Reading the interface of a minibinder against a DUF1491 family protein

The starting design was an 88-residue minibinder with three helices, set against a DUF1491 family protein from Rhodobacterales (possibly just one domain of it).

Target sequence: MNVRITTEFWISAYRKRLQLLEIPAFVVKKGDDTAGSILIKLNRLDGNAELFHRTLNENFDREWTLFSAASETEIDNTITQQLKFDADLWVLEVEDKNGRHLLDDKSLNA

Starting binder: DEFEEYPISDLEYYVIYYLSSDPYFDSSDSYSSKSTRREYAKMDLELLEAALEAFEKEKPDSGEDSEEYDDFIDFLKDLIDDIRKYLQ

Predicted starting complex, target first:
């Protein structure tokens, strides 16, 4: 039996953790519930944004890494490009002036 | 108590269903009262603690499945800790 965390469970838990801190998190694009990849857009509410994704490290474990940091417009264009290549992709927007995306918590690498 | 009788895969689905059905997860709903948010957090906590206990009992001793269980258990523990912190 596969016990790996489904994408929809990860998304639900991540949004819950942010909501407990009163950090808004919106699903911009819903992807595949079971195994869809995830992009996290951090909107710093100053015209700039950061985009995060998971990559494999040396041990073949996933970890969150910075994909791009630019103006929000440039980040949105990047998201649009990524969605052309992957219809199963989830996109979330996290809004926080202080940049509290929580993705440095190692359990969220799962 | 109903969670103790489900296979592990059904428990994961049940947890996802309840967590996803929490109206607080519709993050645009800023009008939820503090008492309502706390009540859903308590319900989530009870469900997640039961899920954690079940996964810890079902974890195989070794192999790739053991590592996947460890990842899931760590994920649940951090979520549970955040909810407990909120409820303090």
């Amino acid at each position: 039996m596969n016990v790996r965390i489904t994408t929809e469970f990860w998304i639900s838990a991540y949004r819950k953790r942010l909501q407990l801190l009163e950090i808004p998190a919106f699903v911009v694009k819903k992807g595949d519930d079971t195994a869809g990849s995830i992009l996290i857009k951090l909107n710093r509410l100053d015209g700039n944004a950061e985009l995060f994704h998971r990559t494999l490290n040396e041990n073949f474990d996933r970890e969150w890494t910075l994909f791009s940091a630019a103006s929000e417009t440039e980040i949105d264009n990047t998201i649009t490009q990524q969605l052309k290549f992957d219809a199963d992709l989830w996109v979330l927007e996290v809004e926080d002036k202080n940049g509290r995306h929580l993705l440095d918590d190692k359990s969220l690498n799962a | 108590d109903e969670f103790e009788e489900y296979p592990i895969s059904d428990l994961e689905y049940y947890v996802i269903y309840y967590l996803s059905s929490d109206p607080y997860f519709d993050s645009s709903d800023s009008y939820s009262s503090k008492s309502t948010r706390r009540e859903y957090a308590k319900m989530d906590l009870e469900l997640l603690e039961a899920a954690l206990e079940a996964f810890e009992k079902e974890k195989p001793d070794s192999g790739e499945d053991s590592e996947e269980y460890d990842d899931f258990i760590d994920f649940l523990k951090d979520l549970i800790d955040d909810i407990r912190k909120y409820l303090q």

The binder's first and third helices lay against the target helix running from E8 to L20. Binder V15, I16, F72, F75 and L76 gathered around target F9, while binder D22 and D44 formed salt bridges with target K16. All structures here are predictions, and every effect on binding is a computed judgment of the modelled interface, not a measurement.

Each trial altered the parent sequence, meaning the best design up to that point. Substitutions always refer to the binder.

Trial 1 was E68D, in the third helix, where the glutamate grazed target N2, V3 and R4. The variant ranked worse. It could not be placed confidently on the target, and such faint contacts do little to explain why losing one methylene mattered.

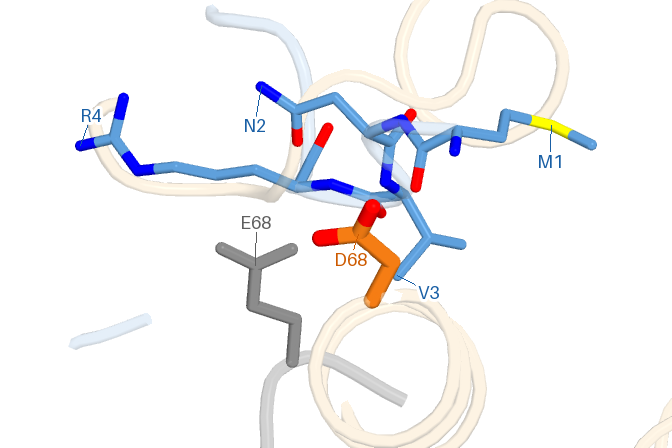
E68D overlaid on the parent pose near target M1 to R4, with the old side chain gray, the new one orange and target residues blue. Only one of the repeated predictions is pictured each time, with dashes for its possible hydrogen bonds; a bond that most other predictions lack is treated as absent in the text.

Trial 2, L79Q, replaced a third-helix leucine that rested on target A13, K16 and R17. It ranked far worse, with no reliable binding pose. Alanine and the hydrocarbon stems of lysine and arginine make a greasy surface, probably a poor home for an amide.

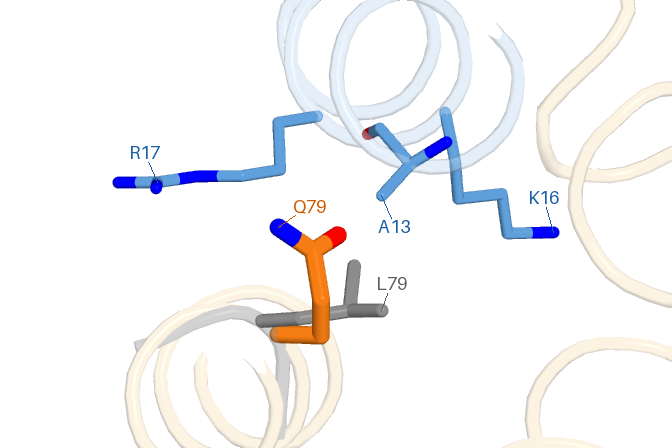
L79Q overlaid on the parent pose beside target A13, K16 and R17.

Trial 3 combined D22K and S28K in the loop after the first helix. D22 paired with target K16, while S28 had no consistent partner. The pair ranked far worse, and its placement was uncertain. Putting a positive charge beside K16 is a plausible cause, though neither substitution was tested alone.

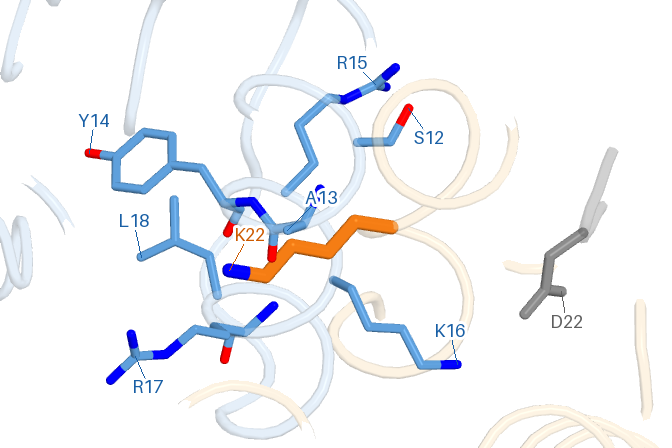
D22K overlaid on the parent pose, with target residues S12 to L18.

Trial 4 made F75Y at a third-helix ring surrounded by target I5, F9, W10, A13 and L108. The ranking was far worse, and no dependable pose emerged. The added hydroxyl likely lacked room or a hydrogen-bonding partner in this nonpolar pocket.

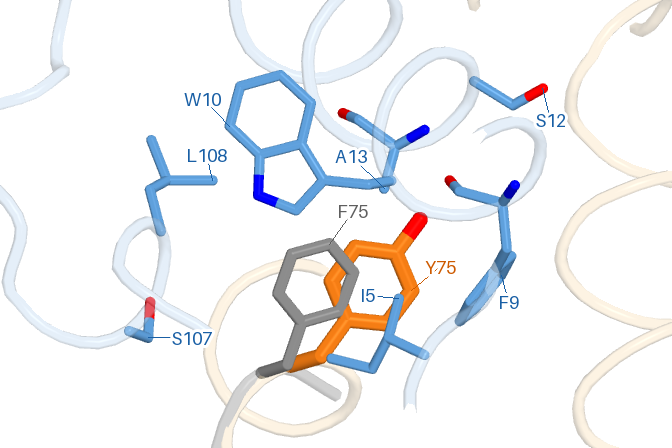
F75Y overlaid on the parent pose among target I5, F9, W10, A13 and L108.

In trial 5, Y24P replaced a loop tyrosine that lay against target Q19 and hydrogen-bonded to its backbone. This ranked far worse, leaving the binding mode unresolved. Proline cannot donate a hydrogen bond and restricts the backbone, either of which could have unsettled the loop.

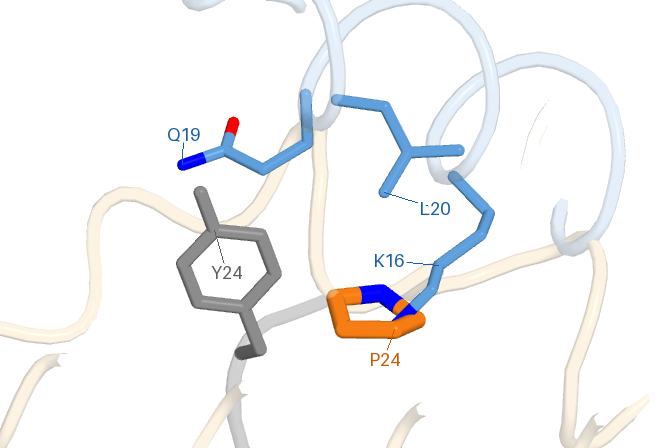
Y24P overlaid on the parent pose near target K16, Q19 and L20.

Trial 6 returned to the leucine over target A13, K16 and R17 with L79F. The variant ranked far worse and had no trustworthy pose. Since glutamine had also fared badly, the site seems to need leucine's size and shape as well as its hydrophobicity.

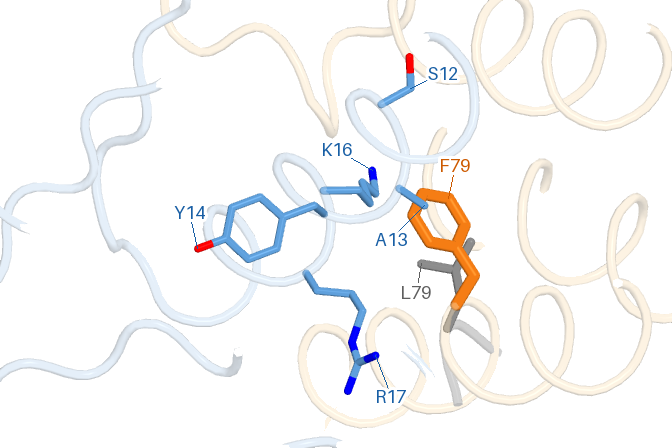
L79F overlaid on the parent pose, with target residues including A13, K16 and R17.

Trial 7 paired Y24R, at the loop contact with target Q19, with D82H, at a third-helix aspartate salt-bridged to target R17. Together they ranked far worse, with no convincing placement. Arginine may have been unwelcome near target K16, but the two effects cannot be separated.

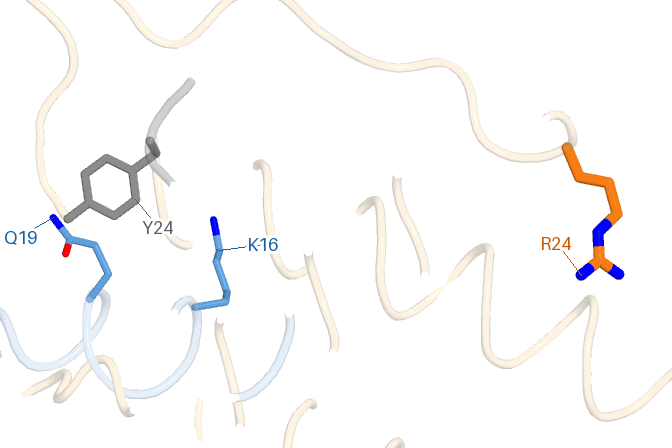
Y24R overlaid on the parent pose beside target K16 and Q19.

Trial 8 was R37Q, in the second helix, where the arginine only brushed target E22. It ranked better and became the parent sequence. The glutamine lightly touched target Q19, and binder I83 now packed against target L20. Shedding a positive charge may suit this rather basic target face, though the contacts offer no clear explanation.

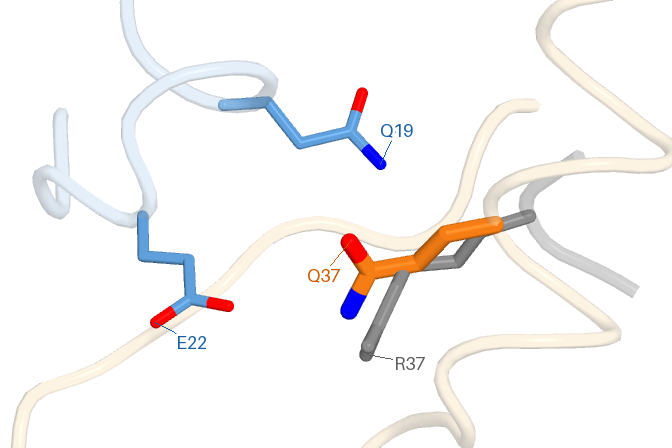
R37Q with target Q19 and E22.

Trial 9, D82A, removed the third-helix salt bridge to target R17. The result ranked better and was carried forward. Alanine just skimmed target R17 and L20. Binder F25 gained packing on target R15, while binder V15 and L76 lost theirs on target F9, and binder L19 on target S12. An exposed salt bridge often contributes little, and alanine favors a helix, which may account for the improvement.

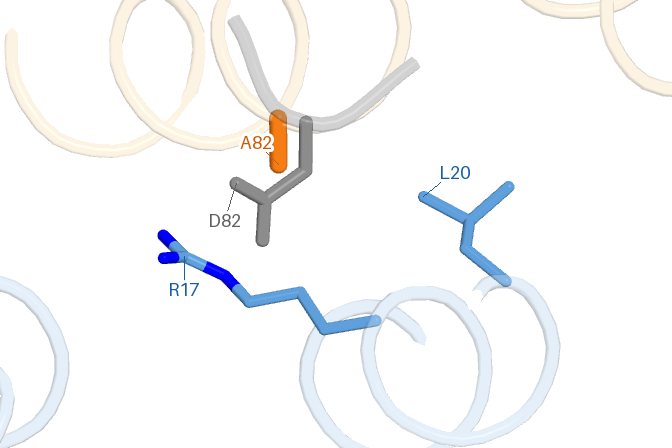
D82A with target R17 and L20.

Trial 10 joined E4V, at a loop position with no lasting target contact, to D44H, at a second-helix aspartate that packed and paired with target K16. The combination ranked far worse, without a credible pose. Losing that charge pair is the likelier cause, although E4V may have contributed.

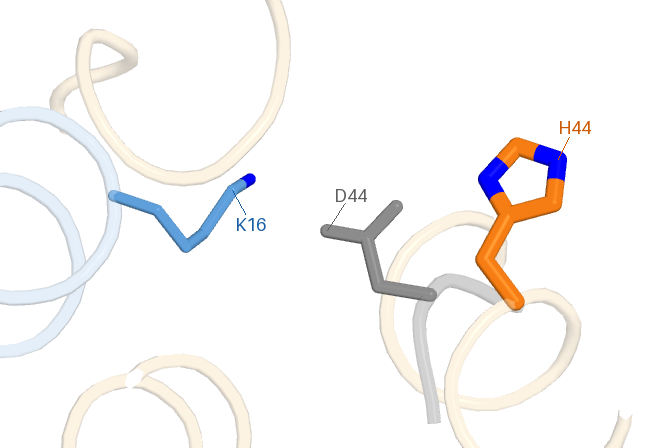
D44H overlaid on the parent pose beside target K16.

In trial 11, L19F enlarged a first-helix residue that by then only grazed target F9 and S12. It ranked far worse, and the complex could not be modelled with confidence. Light contact need not mean spare room, and the ring may have crowded the interface or the binder's own core.

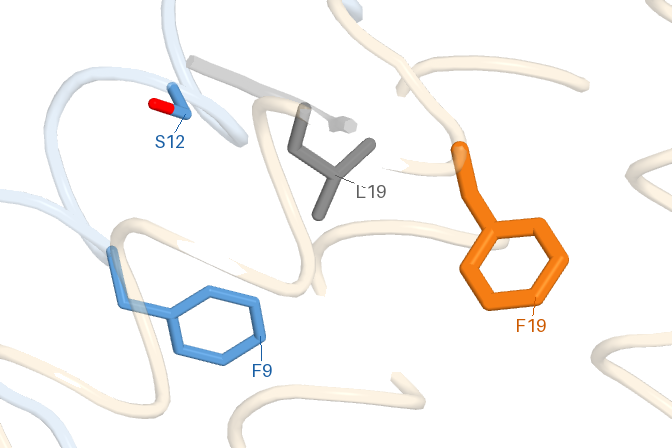
L19F overlaid on the parent pose near target F9 and S12.

Trial 12 made I16V and Q37R. The first-helix isoleucine packed against target E8 and F9, and the second-helix glutamine lay at the edge of target E22. This variant ranked far worse. Valine kept only the F9 contact, arginine packed and formed a salt bridge with E22, and binder V15 and L76 regained F9. Reversing trial 8 and shortening residue 16 could both have cost something, and the added contacts evidently did not compensate.

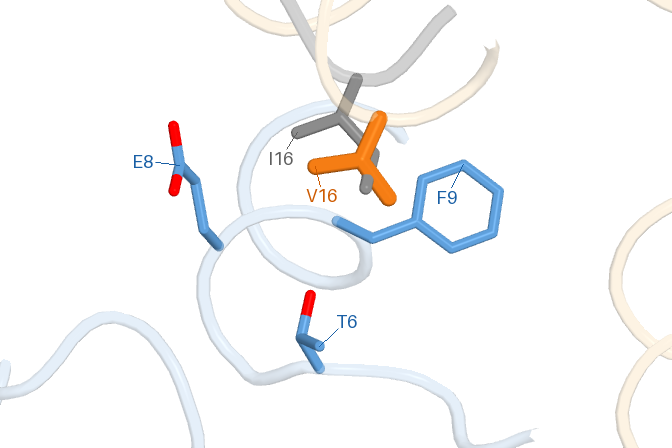
I16V with target T6, E8 and F9.

Trial 13 combined E12Q, in the first helix against target V3, with D78A, in the third helix against target S107. The pair ranked better and became the new parent sequence. Binder Q12 hydrogen-bonded to the backbone of target R4 and T6 and to the T6 side chain, and packed on target I5 and F9. Binder A78 only brushed target R17 and S107.

Elsewhere, binder V15 regained target F9, and binder Y24 and F25 made backbone hydrogen bonds to target Q19 and K16, respectively. Binder S20 lost a hydrogen bond to target S12, and F25 left target R15. An amide can both donate and accept hydrogen bonds, which plausibly suits exposed backbone, but the credit belongs to the two substitutions jointly.

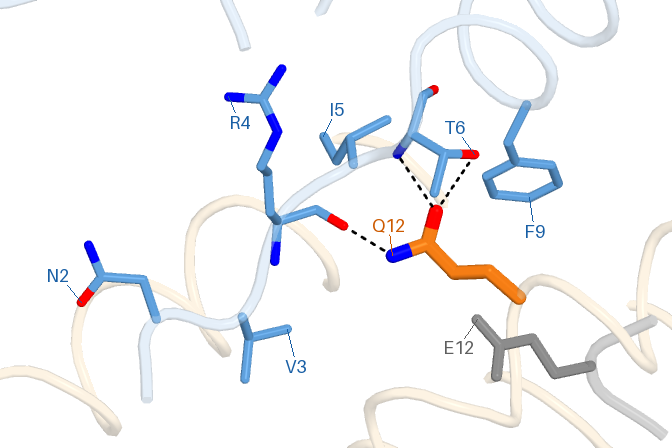
E12Q with target N2 to T6 and F9.

Trial 14, D29A, changed a loop aspartate with no persistent target contact. It ranked worse. Alanine found no partner either, and the backbone hydrogen bond from binder F25 to target K16 disappeared, so the aspartate may have helped shape the loop.

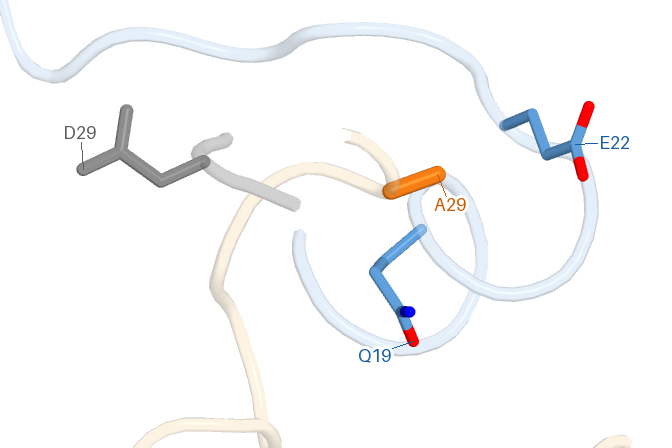
D29A, with the parent overlaid on the new pose, near target Q19 and E22.

Trial 15 made L76D at a third-helix leucine packed against target F9. The ranking was far worse, and no pose was well supported. Burying a carboxylate in the hydrophobic cluster around F9 would be expected to be costly.

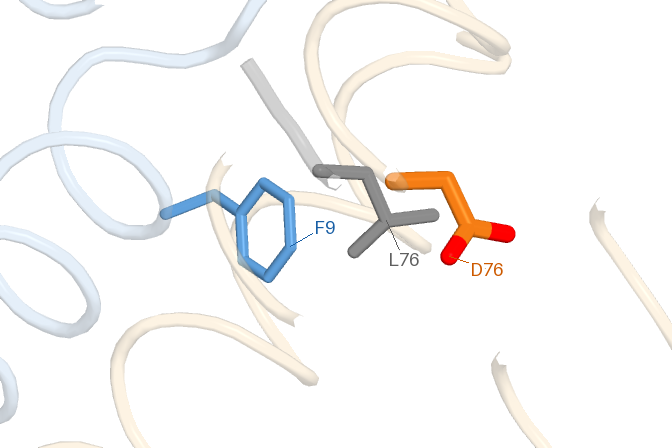
L76D overlaid on the parent pose beside target F9.

Trial 16 was A78L, at the third-helix alanine that skimmed target R17 and S107. It ranked far worse. Leucine did pack on S107, but binder Q12 lost its hydrogen bond to target T6, and binder Y24 and F25 lost their backbone bonds to target Q19. The extra bulk may have nudged the binder out of register.

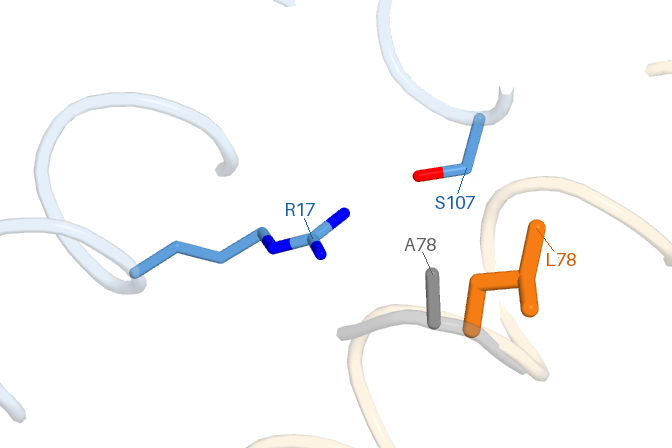
A78L with target R17 and S107.

Trial 17, Y31F, took the hydroxyl from a loop tyrosine that hydrogen-bonded to target K16. The variant ranked far worse. Phenylalanine held no regular target contact, the backbone bonds of binder Y24 and F25 to target Q19 and K16 were lost, and binder Q12 left target I5. Binder D26 gained a salt bridge to target R15, but the hydroxyl had apparently helped anchor the whole loop.

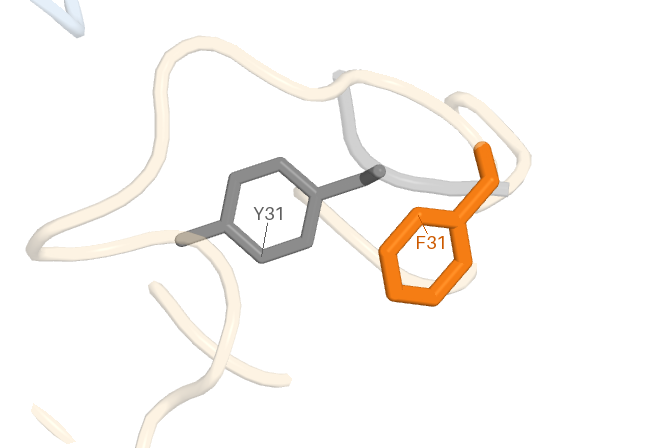
Y31F, with the parent overlaid on the new pose and no target residue close enough to draw.

The best design came from trial 13 and carried E12Q, R37Q, D78A and D82A. It ranked far better than the start, with a confidently predicted interface.

Final binder: DEFEEYPISDLQYYVIYYLSSDPYFDSSDSYSSKSTQREYAKMDLELLEAALEAFEKEKPDSGEDSEEYDDFIDFLKALIDAIRKYLQ

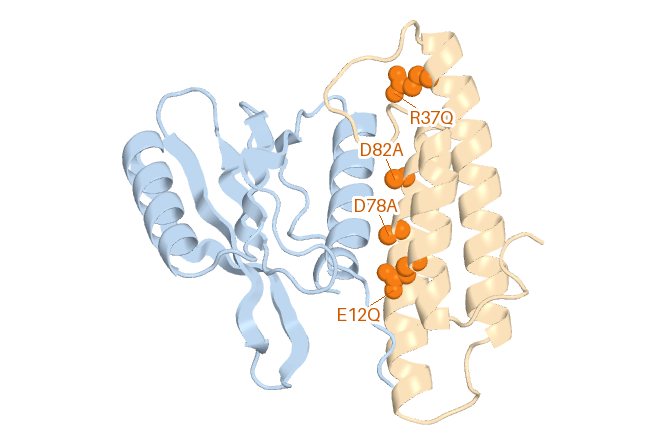
The final complex, with the target pale blue, the binder pale orange and side chains that differ from the start as orange spheres.

For this target, the predictions favor a closely fitted hydrophobic patch around target I5, F9, W10 and A13, supplied by binder V15, I16, F72, F75, L76 and L79. Position 75 did best as phenylalanine, and 76 and 79 as leucine. They also favor polar anchors on either side: binder Q12 against target R4 and T6, the Y31 hydroxyl and D44 carboxylate at target K16, and the loop around binder Y24 and F25 bonded to target K16 and Q19.

At the rim, the predictions prefer alanine at binder 78 and 82 and a neutral glutamine at 37. They argue against polar groups in the hydrophobic patch, extra bulk at 19, 78 or 79, and proline at 24, and more tentatively against new positive charge near target K16.